Student: The target is antibiotic biosynthesis monooxygenase from Acidimicrobiia.

Target sequence: MLIVAGSLVAEPGGREPFLNAVQPMVAATLEESGCHEYAFTPDPNDDNRVLLYELWDDQTALDGHFASAHMADWQETRKGLAVTSASIKKYIISSVEDLG

Starting minibinder: MSIKVKVKRYNEDAVIVYITIDGIEYMGAAFFEGDKVRFFIDQFSNEYPTSIEMEREGNKVKIVREVKGKGKKPMPEKAIEELEEALEEVLSN

In silico complex, binder last:
């Protein structure tokens, strides 16, 4: 199991255009085999910040995501969006337990 | 500065790329479209361009243009050289 998570920051006024533009890629990604979670979410505590959470079966699944056509399309769309910084990490998970 | 490039061919049109610069690993992909090669990295790199256009001539690959973002440095020459060499190795096999 892999988690890809973190945040990105848009220029003032740039968050809503970013969130709107990313939805086609999100929809296509959720149809990928091996993708369990994939979300870009507005941070309620910072109007310019977007939170990212992804959950993948393994590196092979994540490799497939990077090689996908919807990812290539997204990279072209992203060039017109005003993202100023990002802090995103991959977490390699040794075990998972449900919390009650 | 330490630089390491690893590649993994995903299919005939796509290669997964891992670039490590001073202990930070950037994941991306290179897409082959005839004589054009498009390279992207995932992490919304704060320091380096996230998109690089290259050209392919046979098994040779050369950078054409980095798509620069505000406040970003060009990709280190050694990283570009190793990326070109790694992609050329993939194309030769």
């Amino acid at each position: 199991m892999l988690i890809v998570a973190g945040s990105l920051v848009a220029e003032p006024g740039g968050r809503e255009p970013f969130l709107n533009a990313v939805q086609p890629m999100v929809a296509a990604t959720l149809e990928e085999s091996g993708c369990h979670e994939y979300a870009f979410t507005p941070d309620p505590n910072d109007d310019n910040r977007v939170l990212l959470y992804e959950l993948w079966d393994d590196q092979t699944a994540l490799d497939g995501h990077f090689a996908s056509a919807h990812m290539a399309d997204w990279q072209e769309t992203r060039k017109g969006l005003a993202v100023t910084s990002a802090s995103i990490k991959k977490y390699i998970i040794s075990s998972v337990e449900d919390l009650g | 500065m330490s630089i390491k490039v690893k590649v993994k061919r995903y299919n005939e049109d796509a290669v997964i790329v891992y670039i490590t610069i001073d202990g930070i690993e950037y994941m991306g992909a290179a897409f082959f479209e005839g004589d054009k090669v498009r390279f992207f990295i995932d992490q919304f790199s704060n320091e380096y361009p996230t998109s690089i256009e290259m050209e392919r001539e046979g098994n040779k690959v050369k950078i054409v243009r980095e798509v620069k973002g505000k406040g970003k440095k060009p990709m280190p020459e050694k990283a570009i050289e190793e990326l070109e060499e790694a992609l050329e190795e993939v194309l030769s096999n």

All structures and binding outcomes here are computed, not measured.

Binder strand residue Phe40 rests against target Gln75. Is Phe40Trp favourable or unfavourable for binding?

Tutor: Neither; it looks neutral in the prediction. Tryptophan keeps that contact and also reaches target Phe66 and Met71, so a larger ring seems to fit without adding much. The starting sequence remains the working design.

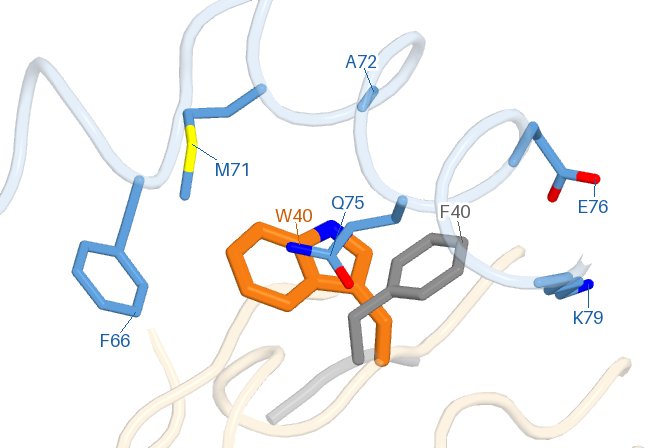
Phe40Trp, with the old side chain gray, the new one orange, and target residues including Phe66, Met71 and Gln75 blue. The close-ups each come from a single predicted structure, whose polar contacts are dashed; the text follows the consensus of the predictions, so the two can differ.

Student: Binder Ile16, on a strand, lies against target Asp63 and Ala67. What does Ile16Arg do to binding?

Tutor: It greatly weakens predicted binding, and no reliable bound arrangement emerges. Although arginine could pair with aspartate, a long, charged side chain probably fits poorly this close to the target's helix.

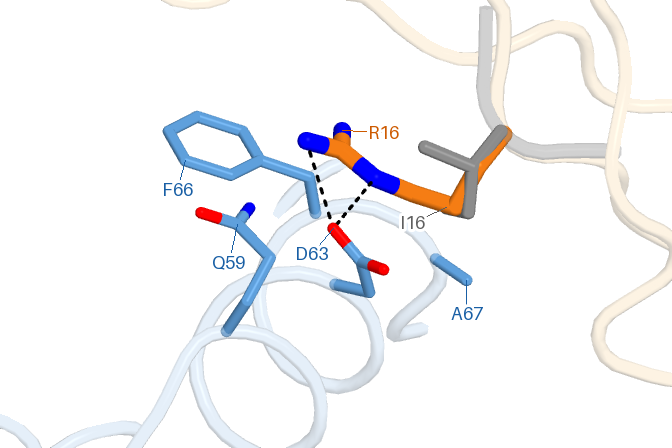
Ile16Arg beside target Asp63, Phe66 and Ala67.

Student: Binder strand residue Ala29 grazes target Phe66, and binder loop residue Val67 meets target Lys79. Would Ala29Phe/Val67Trp make binding worse or better?

Tutor: Far worse, by prediction, with no dependable placement of the binder. Either large ring might crowd the interface, but their effects cannot be separated.

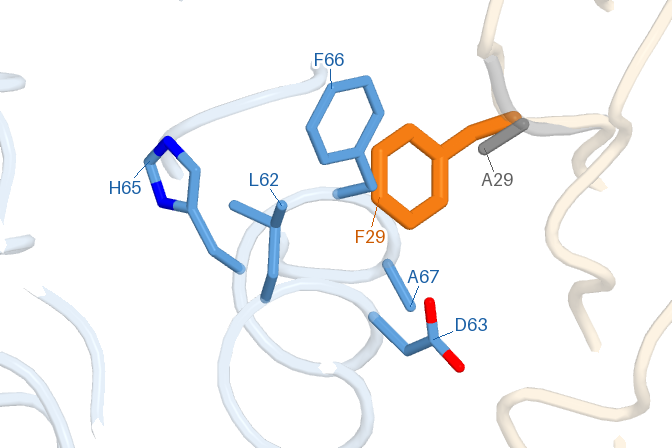
Ala29Phe overlaid on the earlier design's pose, near target Leu62, Asp63 and Phe66.

Student: Binder Phe31, on a strand, touches target Ala67 and Ala72. Binder Phe44, in a loop, nestles among target Leu8, Phe18, Arg78, Ala86 and Ile88. Is Phe31Asp/Phe44Val favourable or unfavourable?

Tutor: Unfavourable, as modelled. The aspartate only brushes target Ala72, and the valine makes no lasting contact. Lost hydrophobic packing at either site or both is the likely cost.

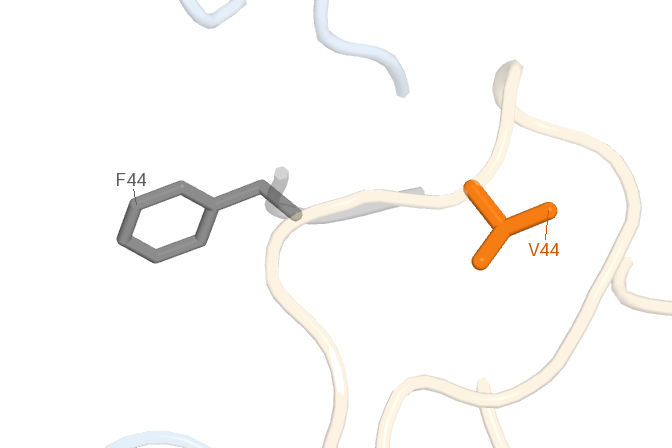
Phe44Val, with the old binder overlaid on the new pose and no target residue near enough to draw.

Student: Binder strand residue Tyr18 hydrogen-bonds to target Gln59 and Asp63, while binder Ala29 skims target Phe66. What does Tyr18Asn/Ala29Leu do?

Tutor: It sharply weakens predicted binding and leaves the complex uncertain. Asparagine may be too short for those hydrogen bonds, and leucine may need more room than is available.

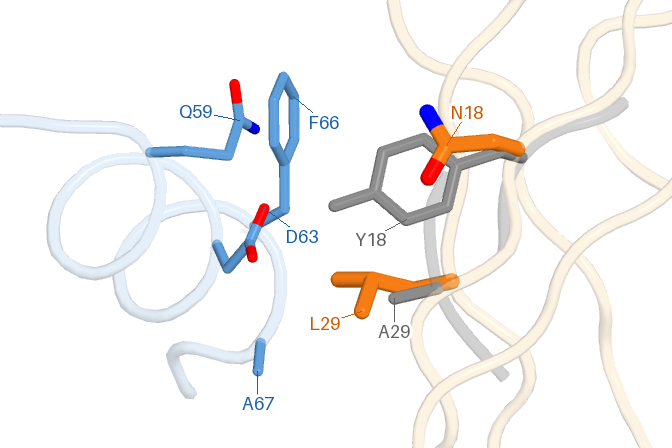
Tyr18Asn/Ala29Leu with target Gln59, Asp63 and Phe66.

Student: Binder Tyr10, on the first strand, covers target Gly64 and Ala67, and binder Phe44 occupies the patch around target Leu8 and Ile88. Would Tyr10Asn/Phe44Arg be worse or better?

Tutor: Far worse in the prediction, which finds no convincing way to dock it. Both edits trade a ring for a polar group, plausibly a poor match for these largely nonpolar surfaces.

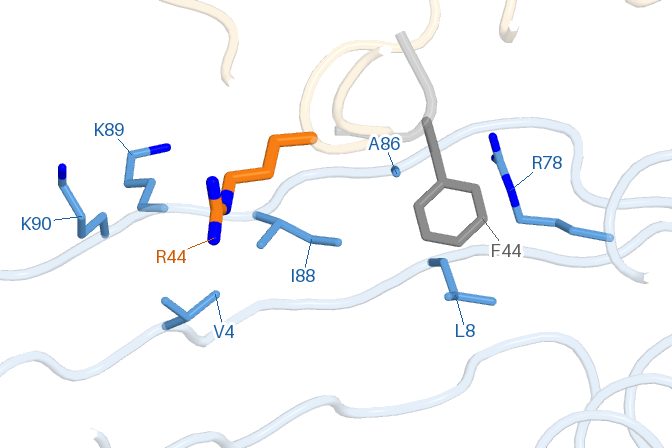
Phe44Arg overlaid on the earlier design's pose, near target Leu8, Arg78 and Ile88.

Student: On the binder's strands, Ala14 just reaches target Ala67, and Ser51 just reaches target Lys79. Is Ala14Val/Ser51Glu favourable or unfavourable?

Tutor: Favourable, as predicted, and this becomes the working design. Valine settles against target Ala67, while glutamate forms a salt bridge with target Lys79 despite the like charge of target Glu76 nearby. Elsewhere, binder Glu25 gains a bridge to target Lys90, and binder Val67 leaves target Lys79. Snugger packing and charge pairing could both contribute.

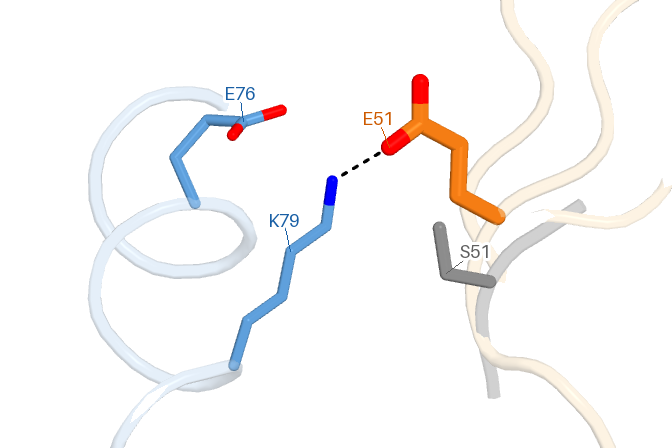
Ser51Glu with target Glu76 and Lys79.

Student: Binder Tyr10 lies over target Gly64 and Ala67, and binder Ala29 lightly touches target Phe66. What does Tyr10Ser/Ala29Leu do to binding?

Tutor: It weakens modelled binding severely, and the binder's position becomes unclear. Serine may leave the helix uncovered, or leucine may crowd it. Each design enlarging binder Ala29 has fared badly, though always with a second edit.

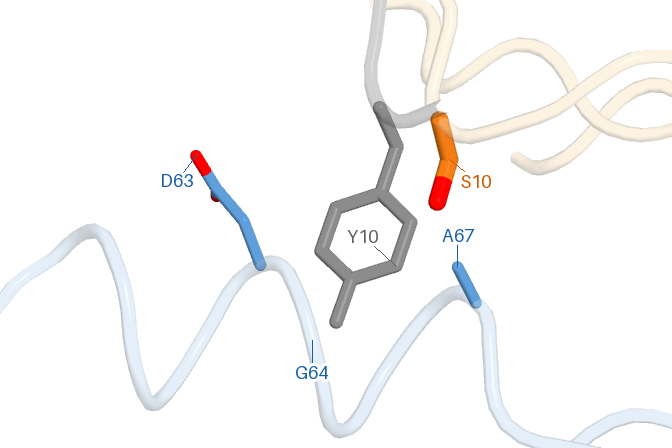
Tyr10Ser facing target Asp63, Gly64 and Ala67.

Student: Among the binder's strand residues, Lys8 forms a salt bridge with target Asp63, and Gly28 grazes target Phe66. Would Lys8Arg/Gly28Ala make binding worse or better?

Tutor: Much worse, the prediction says. Arginine keeps the bridge, but alanine has no stable target contact, and binder Glu25 loses target Lys90. These changes hardly explain so large a drop; perhaps the glycine's site has no room for a side chain.

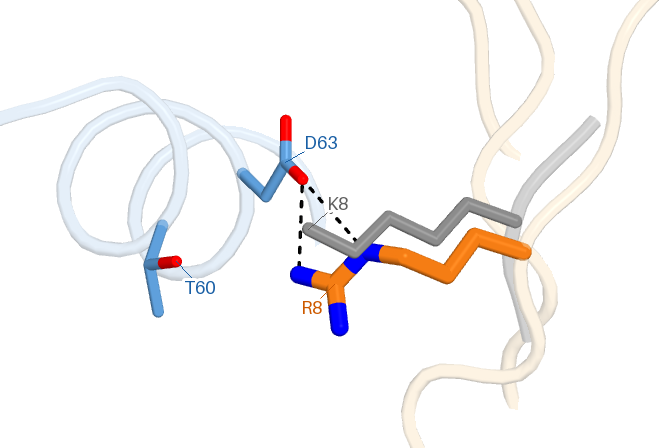
Lys8Arg near target Thr60 and Asp63.

Student: Binder Lys8 pairs with target Asp63, and binder Val14 rests on target Ala67. Is Lys8His/Val14Leu favourable or unfavourable?

Tutor: Strongly unfavourable, as computed, with no trustworthy bound structure. Histidine is shorter than lysine and mostly uncharged, so it probably gives up the bridge, while leucine may overfill the valine's space.

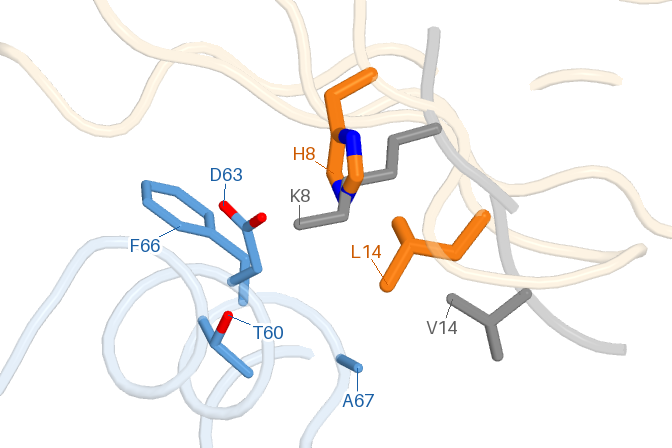
Lys8His/Val14Leu with target Asp63, Phe66 and Ala67.

Student: Again, binder Lys8 bridges to target Asp63 and binder Gly28 skims target Phe66. What does Lys8Tyr/Gly28Val do?

Tutor: It greatly weakens predicted binding. Tyrosine lies against target Asp63 and hydrogen-bonds to it, but offers no positive charge, and valine holds no target contact. Both designs replacing the glycine fare badly, hinting that it matters, though both also replace the lysine.

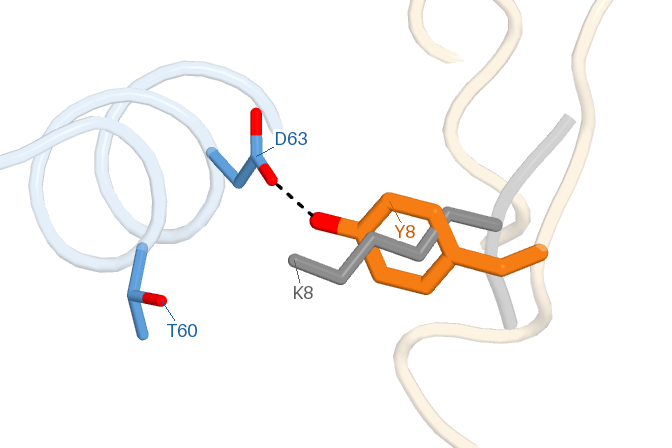
Lys8Tyr beside target Thr60 and Asp63.

Student: Binder Val14 touches target Ala67, and binder strand residue Arg38 forms a salt bridge with target Glu76. Would Val14Ala/Arg38Met be worse or better?

Tutor: Far worse, according to the prediction. Alanine scarcely reaches target Ala67, and methionine finds no consistent partner. Giving up a charge pair and a small hydrophobic contact together probably explains it.

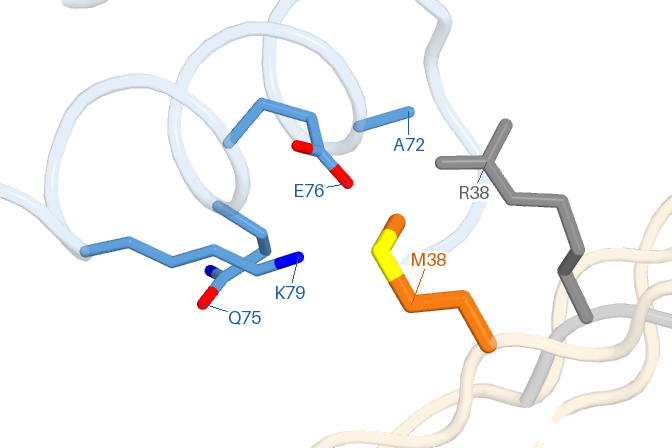
Arg38Met near target Ala72, Gln75 and Glu76.

Student: Binder Phe40 still leans on target Gln75. Is Phe40His favourable or unfavourable?

Tutor: Unfavourable in the prediction. Histidine touches the same residue, so the contacts don't explain the loss. Since tryptophan is tolerated, the site may prefer a larger, less polar ring than histidine's.

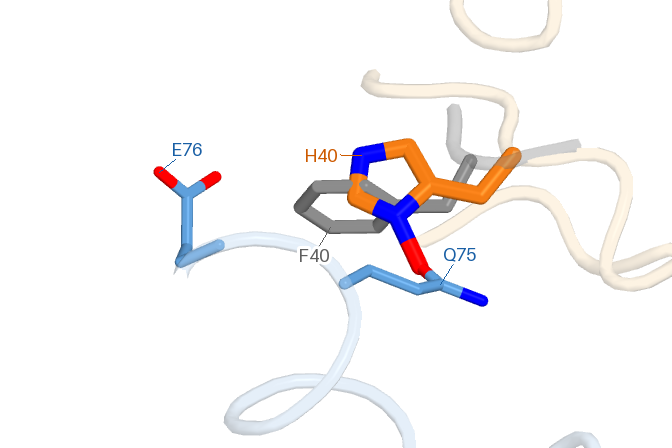
Phe40His with target Gln75 and Glu76.

Student: Binder Met27, on a strand, sits against target Leu62 and Phe66. What does Met27Gln do to binding?

Tutor: Nothing notable; predicted binding holds steady, and the edit is not kept. Glutamine retains target Phe66 but not Leu62, and binder Phe44 slips off target Ala86. This position apparently accepts a polar side chain of similar length.

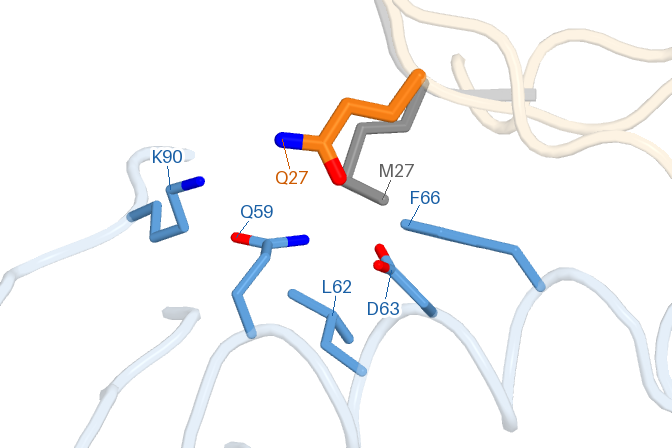
Met27Gln among target Leu62, Phe66 and Lys90.

Student: Binder loop residue Asp42 touches target Phe66 and bridges to target Arg78. Binder Glu51 pairs with target Lys79, close to target Glu76. Would Asp42Ser/Glu51Leu make binding worse or better?

Tutor: Worse, as modelled. Serine has no persistent contact, leucine simply lies against target Lys79, and binder Phe44 loses target Ala86. Removing both salt bridges likely outweighs any relief from charge repulsion.

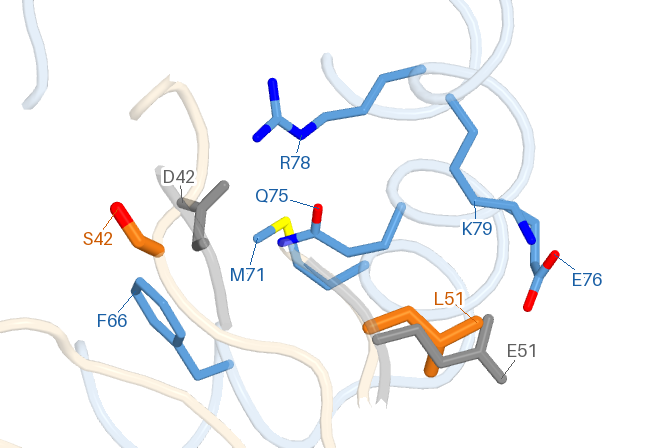
Asp42Ser/Glu51Leu with target Phe66, Glu76, Arg78 and Lys79.

Student: Binder Phe44 now contacts the target's Leu8, Phe40, Ala86 and Ile88, and binder Glu51 still pairs with target Lys79. Is Phe44Met/Glu51Pro favourable or unfavourable?

Tutor: Neither; it is predicted to be neutral, so the working design stays. Methionine keeps most of that patch, its backbone hydrogen-bonds to target Arg78, and proline rests on target Lys79. Binder Phe40 gains target Phe66 and Met71, and binder Asn46 gains target Thr84, but the bridges to target Glu76 and Lys79 disappear. Gains and losses may cancel.

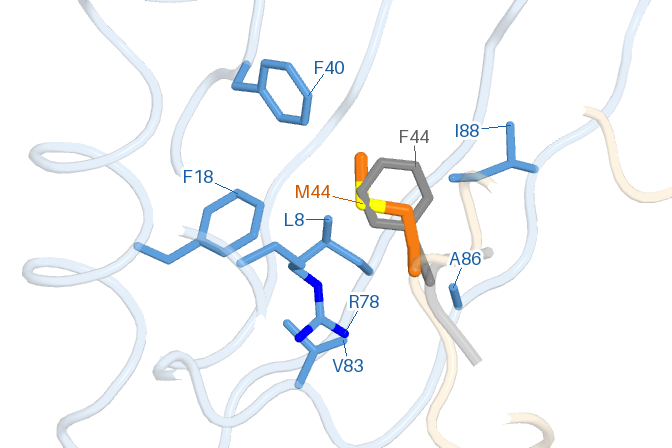
Phe44Met among target Leu8, Phe40, Arg78 and Ile88.

Student: Binder Met27 meets target Leu62 and Phe66, and binder Phe40 meets target Gln75. What does Met27Glu/Phe40Tyr do?

Tutor: It strengthens predicted binding, and both edits join the working design. Glutamate keeps target Phe66 and bridges to target Lys90; tyrosine keeps target Gln75 and hydrogen-bonds to target Glu76. Binder Ala29 also closes onto target Phe66. Each edit adds a polar partner while retaining packing, so either could be responsible.

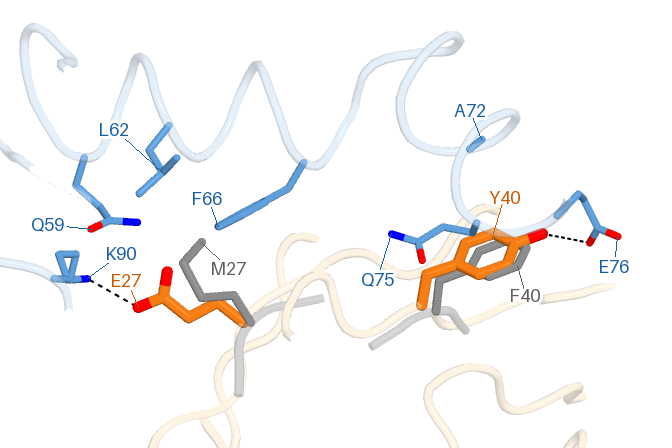
Met27Glu/Phe40Tyr with target Phe66, Gln75, Glu76 and Lys90.

Student: Binder loop residue Thr50 only brushes target Arg78 in this design. Would Thr50Glu make binding worse or better?

Tutor: Better, by prediction, and it is carried forward. Glutamate lies along target Arg78 and forms a salt bridge with it, while binder Phe44 gains contact with target Trp74. The longer reach and complementary charge probably account for the improvement.

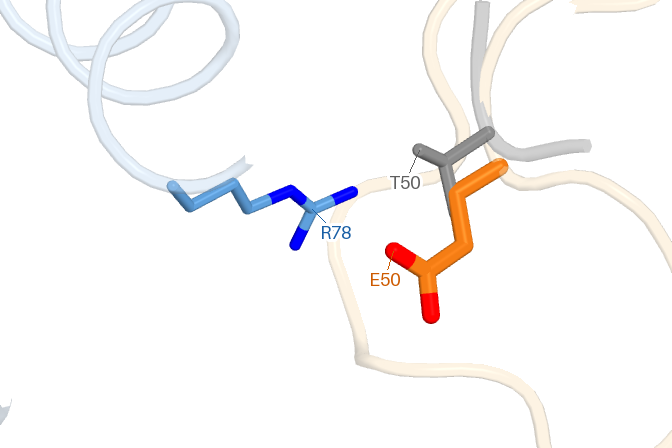
Thr50Glu beside target Arg78.

Student: Which design is best overall?

Tutor: The one carrying Ala14Val/Met27Glu/Phe40Tyr/Thr50Glu/Ser51Glu. It is predicted to bind far better than the start, with a confidently modelled interface.

Final sequence: MSIKVKVKRYNEDVVIVYITIDGIEYEGAAFFEGDKVRFYIDQFSNEYPEEIEMEREGNKVKIVREVKGKGKKPMPEKAIEELEEALEEVLSN

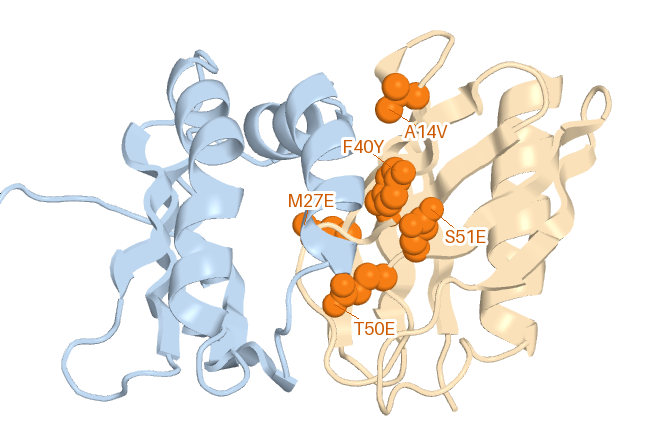
The final complex, with the target pale blue, the binder pale orange and side chains that differ from the start as orange spheres.

Student: What does this target want from a binder?

Tutor: The predictions favour close packing surrounded by matched charges. Binder Tyr10, Val14, Ile16, Ala29 and Phe31 cover the helical surface around target Phe66 and Ala67. Binder position 44 seems to need a sizeable hydrophobic side chain, such as phenylalanine or perhaps methionine, for the patch around target Leu8. Binder position 40 suits a large aromatic ring, with tyrosine adding a hydrogen bond.

Around that core, they favour binder glutamates at 25 and 27 for target Lys90, at 50 for target Arg78, and at 51 for target Lys79. Binder Lys8 and Tyr18 engage target Asp63, and binder Arg38 pairs with target Glu76. Of the retained edits, only Thr50Glu shows its predicted benefit alone.

The predictions disfavour arginine at binder position 16 and histidine at 40. With less certainty, because the edits come in pairs, they also argue against enlarging binder Gly28 or Ala29, swapping the interface's aromatic rings for small or charged groups, and removing salt bridges without compensating contacts.